# Side-chain replacements in a nanobody against a DUF721 protein

A glutamate stands on a helix of the target, its charged side chain surrounded by mostly nonpolar neighbours. The target is a DUF721 domain-containing protein from Persicobacter, possibly a single domain of it, and the binder is a nanobody. However plausible they look, all structures and binding effects here are computed, not measured.

Target sequence: MRYKKPYEPGLRRKKDTSSVNESFAEYLKEFRLKDKYQATQVVSSWPELMGQAINSRTDKIFLNEGILYVKLNSSAMRQELAIAKQRVLEILWERFPKEIVYDVRFM

Starting nanobody: QVQLVESGGGLVQAGGSLRLSCAASGITDSIAYYGWYRQAPGKERELVAGIFLETGLTYYADSVKGRFTISRDNAKNTVYLQMNSLKPEDTAVYYCAALTDDSPDKRYWGQGTQVTVSS

Co-folded model of the target and the binder:
């Protein structure tokens, strides 16, 4: 008994299903690329939005699941920015939807 | 290094106004941020208002929001705190602080100026 023989007509059906799955996968891939592009734009906009003084103190910055993480090499600057967190979010929201970046955390 | 000198403090009746000034000298091109702090007797020093110079981003403590305004003179190395509708609870020594690019973990402090608000 050949495993694939009972599904030889299913090959056509599986091929049709695979074509639908391929179109859906291509749609998801495009959506994921667009989402990654927007996340990259948030990160790359940090220097122009916050200025050189803050950017030069930024060791690491990345966006993960809507939260912008900013590691600073100055504990004093981190403290001041953390206090001003809402103002930083307001600046970000002038350029980006809240769905893309809804929070910022200084560490 | 940076030196900060506050001025403009004094005695004022409740409801009145004062304008504090903080003049910076030394290597002032490196200043990135000014903060106004205050410390009342028996209390910890607290941030009242702050300004990031390159972007103009400002912060105000909830207790002073709408009454106090921080600003700077672009041509002078001077930051101001306009204090309106003053309350006895605003009585404190007010300090100017600065953060610089060349000493990122150090705040430079002025000597402070007394603000006293009488009932």
């Amino acid at each position: 008994m050949r495993y694939k023989k009972p599904y030889e007509p299913g090959l056509r059906r599986k091929k049709d299903t695979s074509s639908v799955n391929e179109s859906f996968a291509e749609y998801l891939k495009e959506f994921r690329l667009k989402d990654k592009y927007q996340a990259t734009q948030v990160v790359s906009s940090w220097p122009e939005l916050m200025g050189q003084a803050i950017n030069s103190r930024t060791d690491k910055i990345f966006l993960n699941e809507g939260i912008l993480y900013v590691k600073l090499n100055s504990s004093a600057m981190r403290q001041e920015l953390a206090i001003a967190k809402q103002r930083v979010l307001e600046i970000l929201w002038e350029r980006f939807p809240k769905e893309i970046v809804y929070d910022v955390r200084f560490m | 290094q940076v030196q900060l000198v506050e001025s403009g403090g004094g005695l004022v009746q409740a409801g009145g106004s004062l304008r504090l000034s903080c003049a910076a000298s030394g290597i002032t091109d490196s200043i990135a941020y000014y903060g106004w702090y205050r410390q009342a007797p028996g209390k910890e020093r607290e941030l009242v208002a702050g300004i990031f110079l390159e972007t103009g981003l400002t912060y105000y403590a909830d207790s002073v929001k709408g009454r106090f305004t921080i600003s700077r003179d672009n041509a002078k190395n001077t930051v101001y705190l306009q204090m309106n509708s003053l309350k006895p609870e605003d009585t404190a020594v007010y300090y100017c602080a600065a953060l610089t690019d060349d000493s990122p973990d150090k705040r430079y402090w002025g000597q402070g100026t007394q603000v006293t608000v009488s009932s």

Numbering runs sequentially along each chain and follows no antibody scheme. The glutamate is target Glu80, and at the start the binder meets it with Tyr33, Tyr37 and Arg107. The binder's CDR2 loop reaches target residues from Met50 to Ile54 and from Leu81 to Ile91, while CDR3 lies along the stretch from Ser74 to Glu80. Every replacement is made in the binder, and each design is built on the running best and compared with it.

## Design 1: Asp101Tyr

Q: What is the predicted consequence of Asp101Tyr for binding?

A: Essentially unaltered binding. Asp101, in CDR3, only grazes target Ala53 and Arg57. Tyrosine rests against Ala53 and uses its backbone to hydrogen-bond with Arg57, but these added contacts bring no clear benefit. The starting nanobody remains the running best.

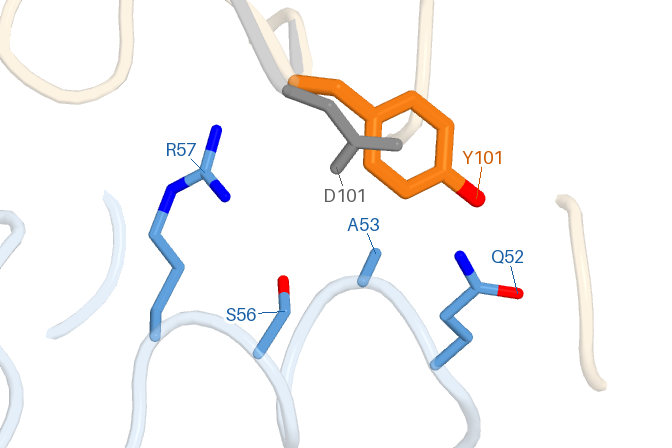
Asp101Tyr near target Gln52, Ala53, Ser56 and Arg57, with the old side chain gray, the new one orange and the target's residues blue. These views use one predicted model apiece and draw its polar contacts as dashes; a bond that most other predictions lack is treated as absent in the text.

## Design 2: Arg107His

Q: Should I prioritize Arg107His when choosing binders to make?

A: Yes; predicted binding rises. Arg107, in CDR3, lies against target Ala76, hydrogen-bonds to Gln79 and forms a salt bridge with Glu80. Histidine keeps the Ala76 contact and hydrogen-bonds to Glu80, giving up the rest. A compact polar ring may suit this spot better than a long, flexible cation. His107 joins the running best.

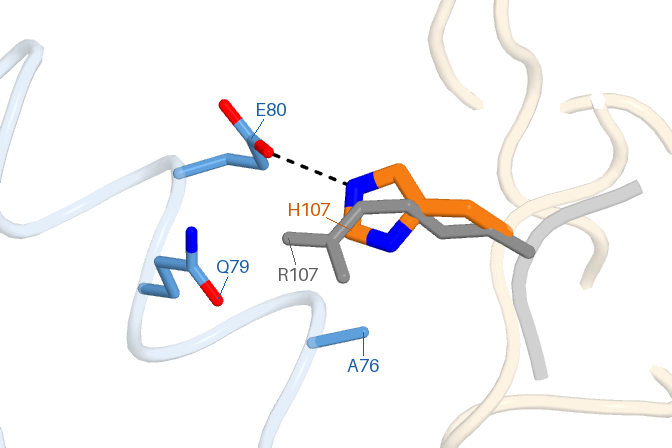
Arg107His beside target Ala76, Gln79 and Glu80.

## Design 3: Glu54Arg

Q: Is Glu54Arg a predicted upgrade or downgrade?

A: A large downgrade. Glu54, in CDR2, sits against target Gly51 and Gln52 and hydrogen-bonds to the backbone of Gln52 and Ala53. With arginine, no reliable bound arrangement emerges. Backbone NH groups at the start of a helix welcome a carboxylate, and arginine probably brings the opposite of what they need. Glu54 stays.

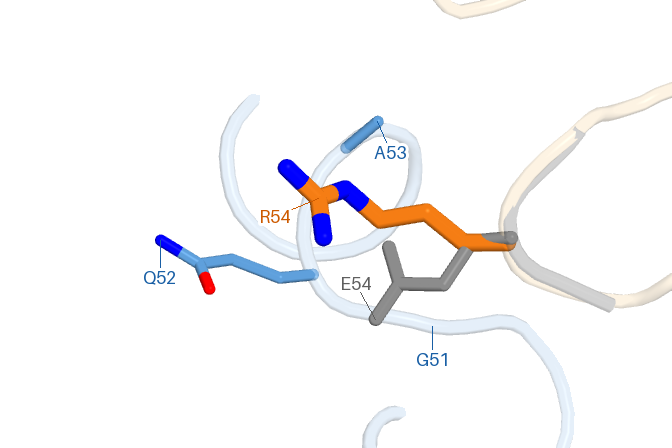
Glu54Arg laid onto the earlier design's pose, with target Gly51, Gln52 and Ala53.

## Design 4: Phe52Leu

Q: How would Phe52Leu change the modelled interaction?

A: It would weaken it greatly. In the running best, Phe52 of CDR2 nestles against target Ile54, Met77, Glu80 and Leu81. Leucine reaches only Ile54. Although still hydrophobic, it seems too small to span this largely nonpolar patch, and the replacement is dropped.

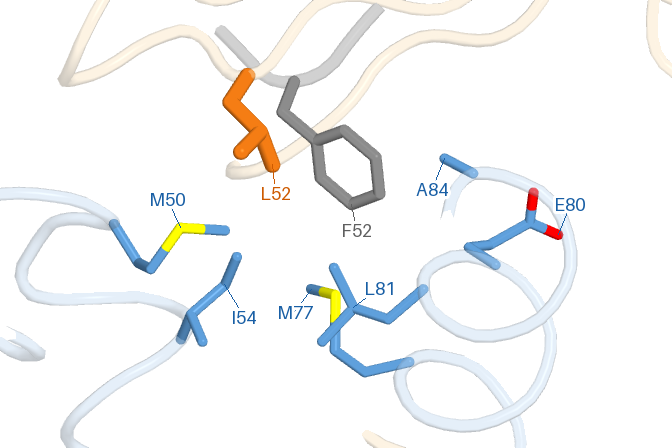
Phe52Leu among target Met50, Ile54, Met77, Glu80, Leu81 and Ala84.

## Design 5: Asp105Leu

Q: Is Asp105Leu expected to increase affinity?

A: No; a large decrease is expected. Asp105, in CDR3, hydrogen-bonds to the backbone of target Ser75, where a helix begins. Leucine is similar in shape but cannot accept that bond, which may be why the complex can no longer be modelled with confidence. Asp105 is retained.

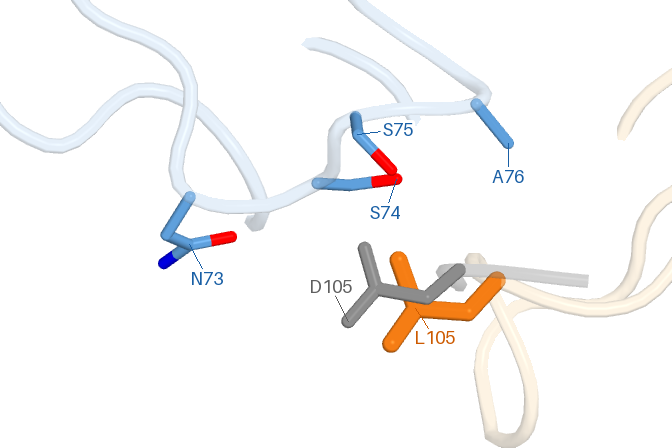
Asp105Leu next to target Asn73, Ser74, Ser75 and Ala76.

## Design 6: Phe52Val

Q: Is predicted binding impaired by Phe52Val?

A: Yes, severely. The ring that touches target Ile54, Met77, Glu80 and Leu81 gives way to a side chain shorter even than leucine, and the binder finds no convincing placement. Both replacements suggest that this patch needs bulk and reach as well as hydrophobicity. Phe52 stays.

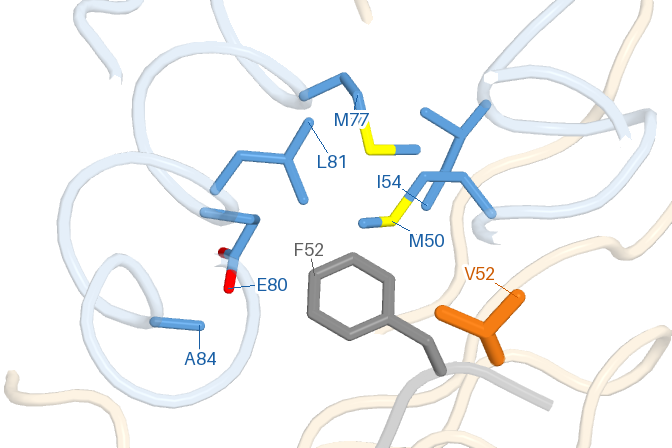
Phe52Val with target Met50, Ile54, Met77, Glu80, Leu81 and Ala84.

## Design 7: Tyr33Trp

Q: What does Tyr33Trp do to computed binding?

A: It enhances it. Tyr33, in CDR1, both leans on target Glu80 and hydrogen-bonds to it. Tryptophan keeps the packing without the bond, while the binder's framework Tyr37 gains a hydrogen bond to target Gln79. The broader ring may seat the binder better, with its Tyr37 and His107 available as polar partners for the glutamate. Trp33 is carried forward.

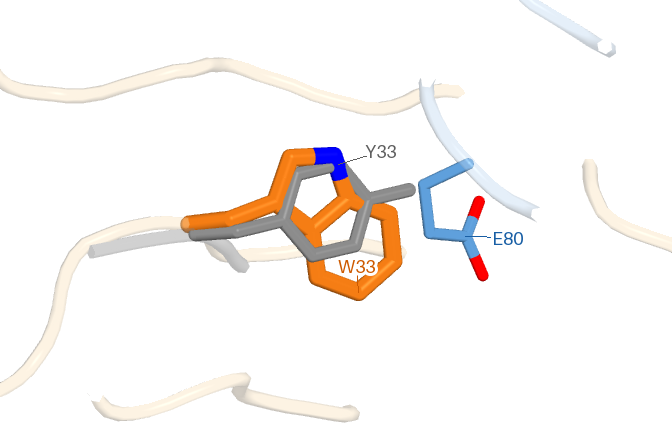
Tyr33Trp against target Glu80.

## Design 8: His107Phe

Q: Does His107Phe deserve priority?

A: No, deprioritize it; predicted binding falls sharply. His107 touches target Ala76 and hydrogen-bonds to Glu80, whereas the phenylalanine variant yields no dependable complex. Arginine and histidine can both donate a hydrogen bond to the carboxylate and phenylalanine cannot, so a ring alone appears insufficient. His107 remains.

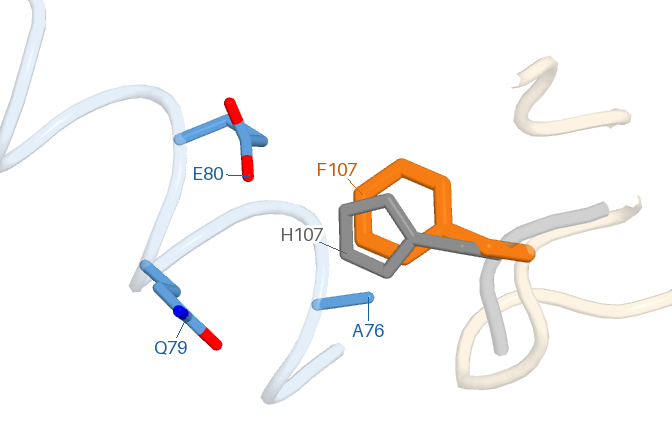
His107Phe near target Ala76, Gln79 and Glu80.

## Design 9: Tyr59Met

Q: In the predictions, is Tyr59Met an upgrade or a downgrade?

A: A steep downgrade. Tyr59, in CDR2, lies over target Ile83 and Ala84. With methionine, the binder's position on the target becomes uncertain. A rigid, flat ring plausibly covers this helix surface in a way that a slender, flexible chain cannot. The running best keeps Tyr59.

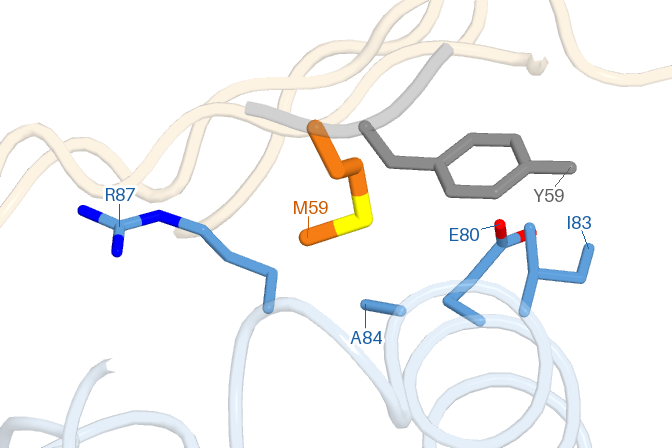
Tyr59Met beside target Glu80, Ile83, Ala84 and Arg87.

## Design 10: Ala32Val

Q: How would Ala32Val alter the predicted interaction?

A: It would strengthen it. Ala32, in CDR1, scarcely reaches target Ala53, while valine makes proper contact. Elsewhere, binder Pro104 gains a backbone-to-backbone hydrogen bond with target Ser75. The extra methyl groups probably fill a small nonpolar gap. Val32 enters the running best.

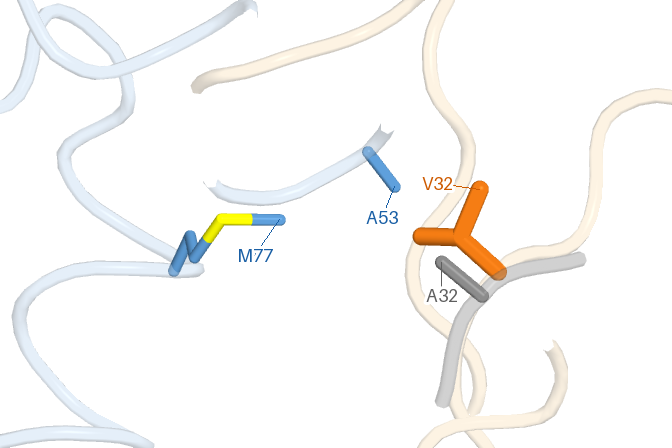
Ala32Val with target Ala53 and Met77.

## Design 11: Glu54Leu

Q: Is a gain in affinity expected from Glu54Leu?

A: No; a large loss is expected. Leucine touches target Gln52 and Ala53 but loses the glutamate's hydrogen bonds to their backbone and its contact with Gly51. Binder Asp101 gains a salt bridge with target Arg57. However, binder Tyr37 stops packing against target Glu80, binder Leu57 leaves target Met50, and binder Thr58 loses its backbone bond to target Arg87. As with arginine, the missing carboxylate is the likely cause. Glu54 is kept.

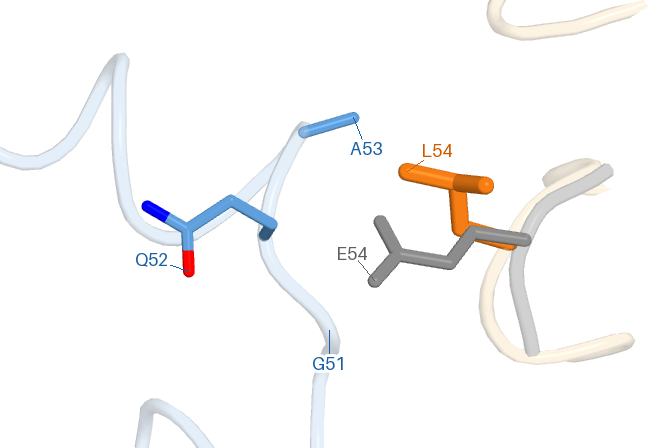
Glu54Leu at target Gly51, Gln52 and Ala53.

## Design 12: Thr58Gln

Q: Does Thr58Gln impair modelled binding?

A: No, it is preserved. Thr58, in CDR2, hydrogen-bonds to target Arg87 through its own backbone, and glutamine does the same. A main-chain contact can survive a change of side chain, which likely explains the indifference. With nothing gained, Thr58 stays.

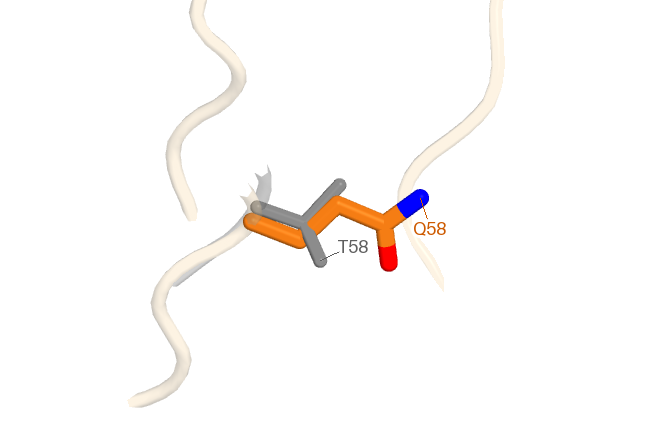
Thr58Gln, with no target residue close enough to be drawn.

## Design 13: Trp33Tyr

Q: What is the predicted effect of Trp33Tyr?

A: Greatly reduced binding. Tyrosine packs against target Glu80, as tryptophan does, and restores the original hydrogen bond. Yet binder Tyr37 loses its packing on Glu80, and binder Pro104 loses its backbone bonds to target Ser75 and Ala76. This reversal, made with Val32 now present, supports the idea that the larger ring helps seat other parts of the binder. Trp33 is retained.

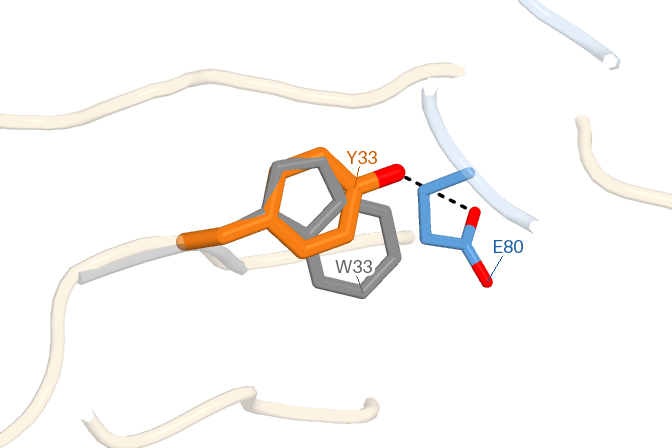
Trp33Tyr next to target Glu80.

## Design 14: Tyr34Met + Leu99Phe

Q: Should I prioritize Tyr34Met + Leu99Phe?

A: Yes; computed binding rises. Position 34, in CDR1, has no lasting target contact with either side chain. In CDR3, Leu99 touches target Ala76 and Met77, and phenylalanine extends that contact to Glu80. Binder Tyr59 now packs against and hydrogen-bonds to Glu80 too, and binder Asp101 forms a salt bridge with target Arg57.

The larger ring could fill the interface better, or methionine could change the packing within the nanobody. Neither is tested alone, so the credit belongs to the pair, and both are carried forward.

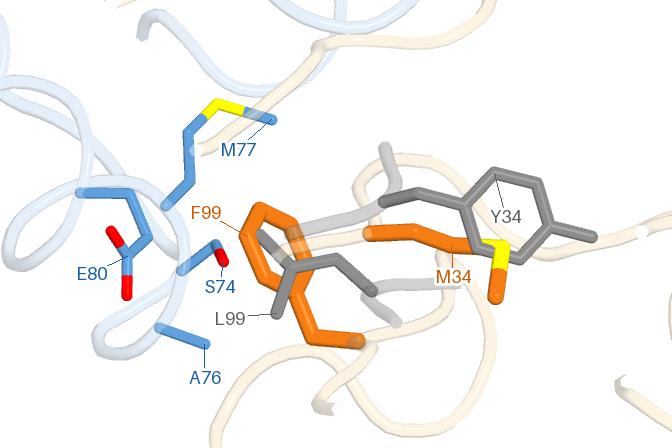
Tyr34Met + Leu99Phe with target Ser74, Ala76, Met77 and Glu80.

## Design 15: Asp105Phe

Q: For predicted binding, is Asp105Phe an upgrade or a downgrade?

A: A major downgrade. By now Asp105 rests against target Ser75 and hydrogen-bonds to both its side chain and its backbone. Phenylalanine leaves the binder without a credible docking position. Like leucine, it has no side-chain acceptor, suggesting that nonpolar bulk cannot stand in for those bonds. Asp105 stays.

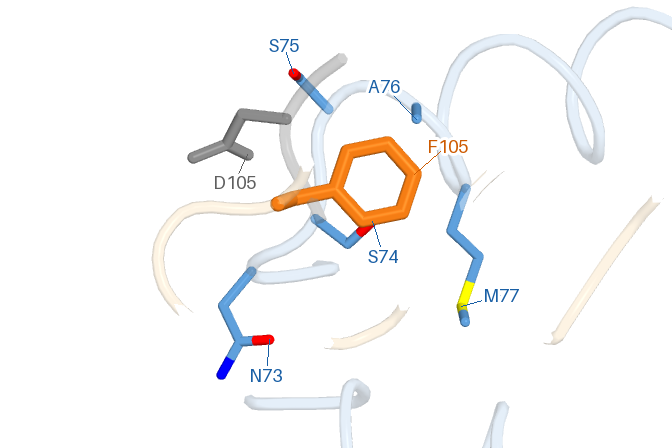
Asp105Phe laid onto the earlier design's pose, with target Asn73, Ser74, Ser75, Ala76 and Met77.

## Design 16: Thr55His

Q: How would Thr55His affect the computed interaction?

A: It likely wouldn't change it. Thr55, in CDR2, just brushes target Met50 and Gly51. Histidine packs against Met50 and hydrogen-bonds to the backbone of target Leu49, and binder Phe52 gains contact with target Glu80. Meanwhile binder Leu57 loses Met50, and binder Tyr59 loses its bond and packing with Glu80. Gains and losses appear to cancel, and Thr55 remains.

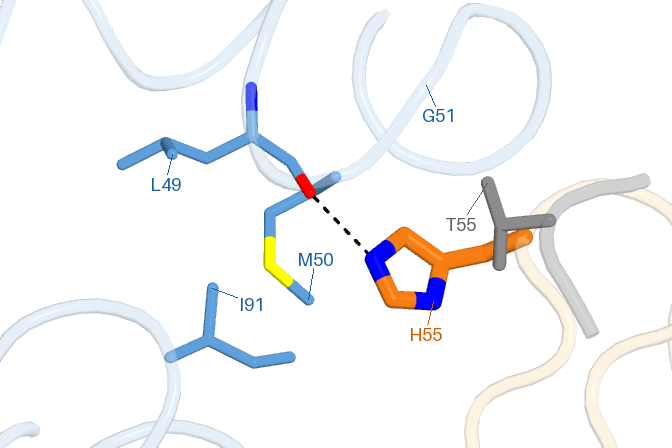
Thr55His near target Leu49, Met50, Gly51 and Ile91.

## Design 17: Glu54Asp + Asp101Glu

Q: Is Glu54Asp + Asp101Glu expected to raise affinity?

A: No; little change is expected. Asp54 keeps the hydrogen bonds to the backbone of target Gln52 and Ala53, though it no longer packs against Gly51 and Gln52. Glu101 keeps its backbone bond to target Arg57 but loses the salt bridge, and binder Leu57 loses contact with target Arg87. Although neither replacement is isolated, the result fits a need for a carboxylate at position 54, with some freedom in length. Neither is adopted.

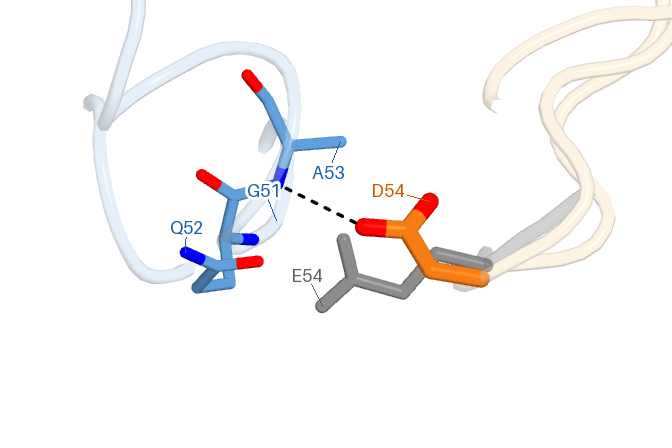
The Glu54Asp replacement with target Gly51, Gln52 and Ala53.

## Design 18: Leu57Glu

Q: Is predicted binding impaired by Leu57Glu?

A: Yes, heavily. Binder Leu57, in CDR2, packs against target Met50, Arg87 and Ile91. Glutamate trades all of this for a salt bridge with Arg87, and binder Tyr59 loses its hydrogen bond and packing with target Glu80. The charge pair apparently cannot repay the lost nonpolar contact. Leu57 stays.

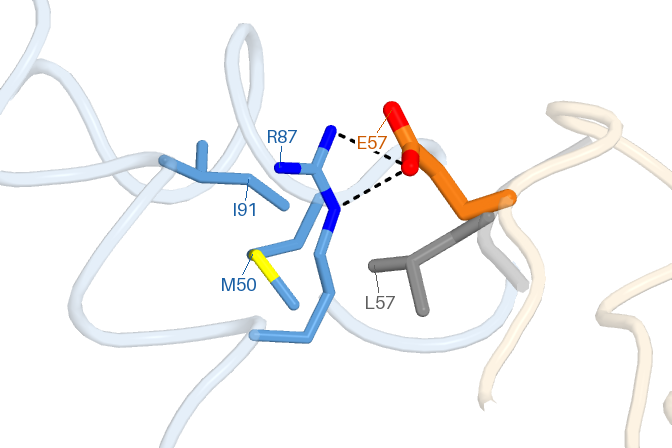
Leu57Glu among target Met50, Arg87 and Ile91.

## The overall best

The best is design 14, which differs from the start by Ala32Val + Tyr33Trp + Tyr34Met + Leu99Phe + Arg107His. It is predicted to bind far better than the starting nanobody, and its interface is modelled with confidence.

Final nanobody: QVQLVESGGGLVQAGGSLRLSCAASGITDSIVWMGWYRQAPGKERELVAGIFLETGLTYYADSVKGRFTISRDNAKNTVYLQMNSLKPEDTAVYYCAAFTDDSPDKHYWGQGTQVTVSS

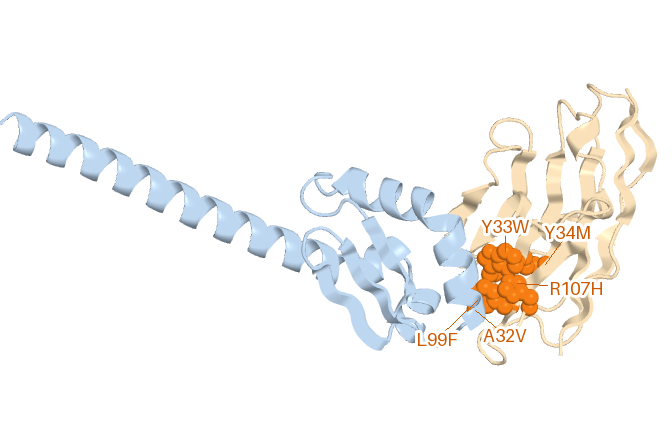
The whole final complex, with the target pale blue, the binder pale orange and the side chains that differ from the start as orange spheres.

## What this target wants from a binder

Around target Glu80, the predictions favor aromatic packing together with hydrogen-bond donors. Binder Trp33 and Phe99 supply packing, the latter supported only in combination with Met34. Binder Tyr37, Tyr59 and His107 both pack and hydrogen-bond.

They also favor a carboxylate at each of two helix starts: binder Glu54, or perhaps aspartate, at target Gln52 and Ala53, and binder Asp105 at target Ser75.

Nonpolar surfaces are best met by side chains large enough to cover them. Binder Phe52 fits target Ile54 and Leu81, binder Tyr59 covers target Ile83 and Ala84, binder Leu57 spans target Met50, Arg87 and Ile91, and binder Val32 reaches target Ala53. The binder's Tyr37, Leu47 and Pro104 also make contacts, but their importance is untested. Its positions 55, 58 and 101 tolerate the replacements tried, without benefit.

The predictions argue against shrinking the binder's rings at 33 and 52, swapping the ring at 59 for methionine, placing nonpolar side chains at 54, 105 or 107, reversing the charge at 54, or giving up the packing of Leu57 for a salt bridge.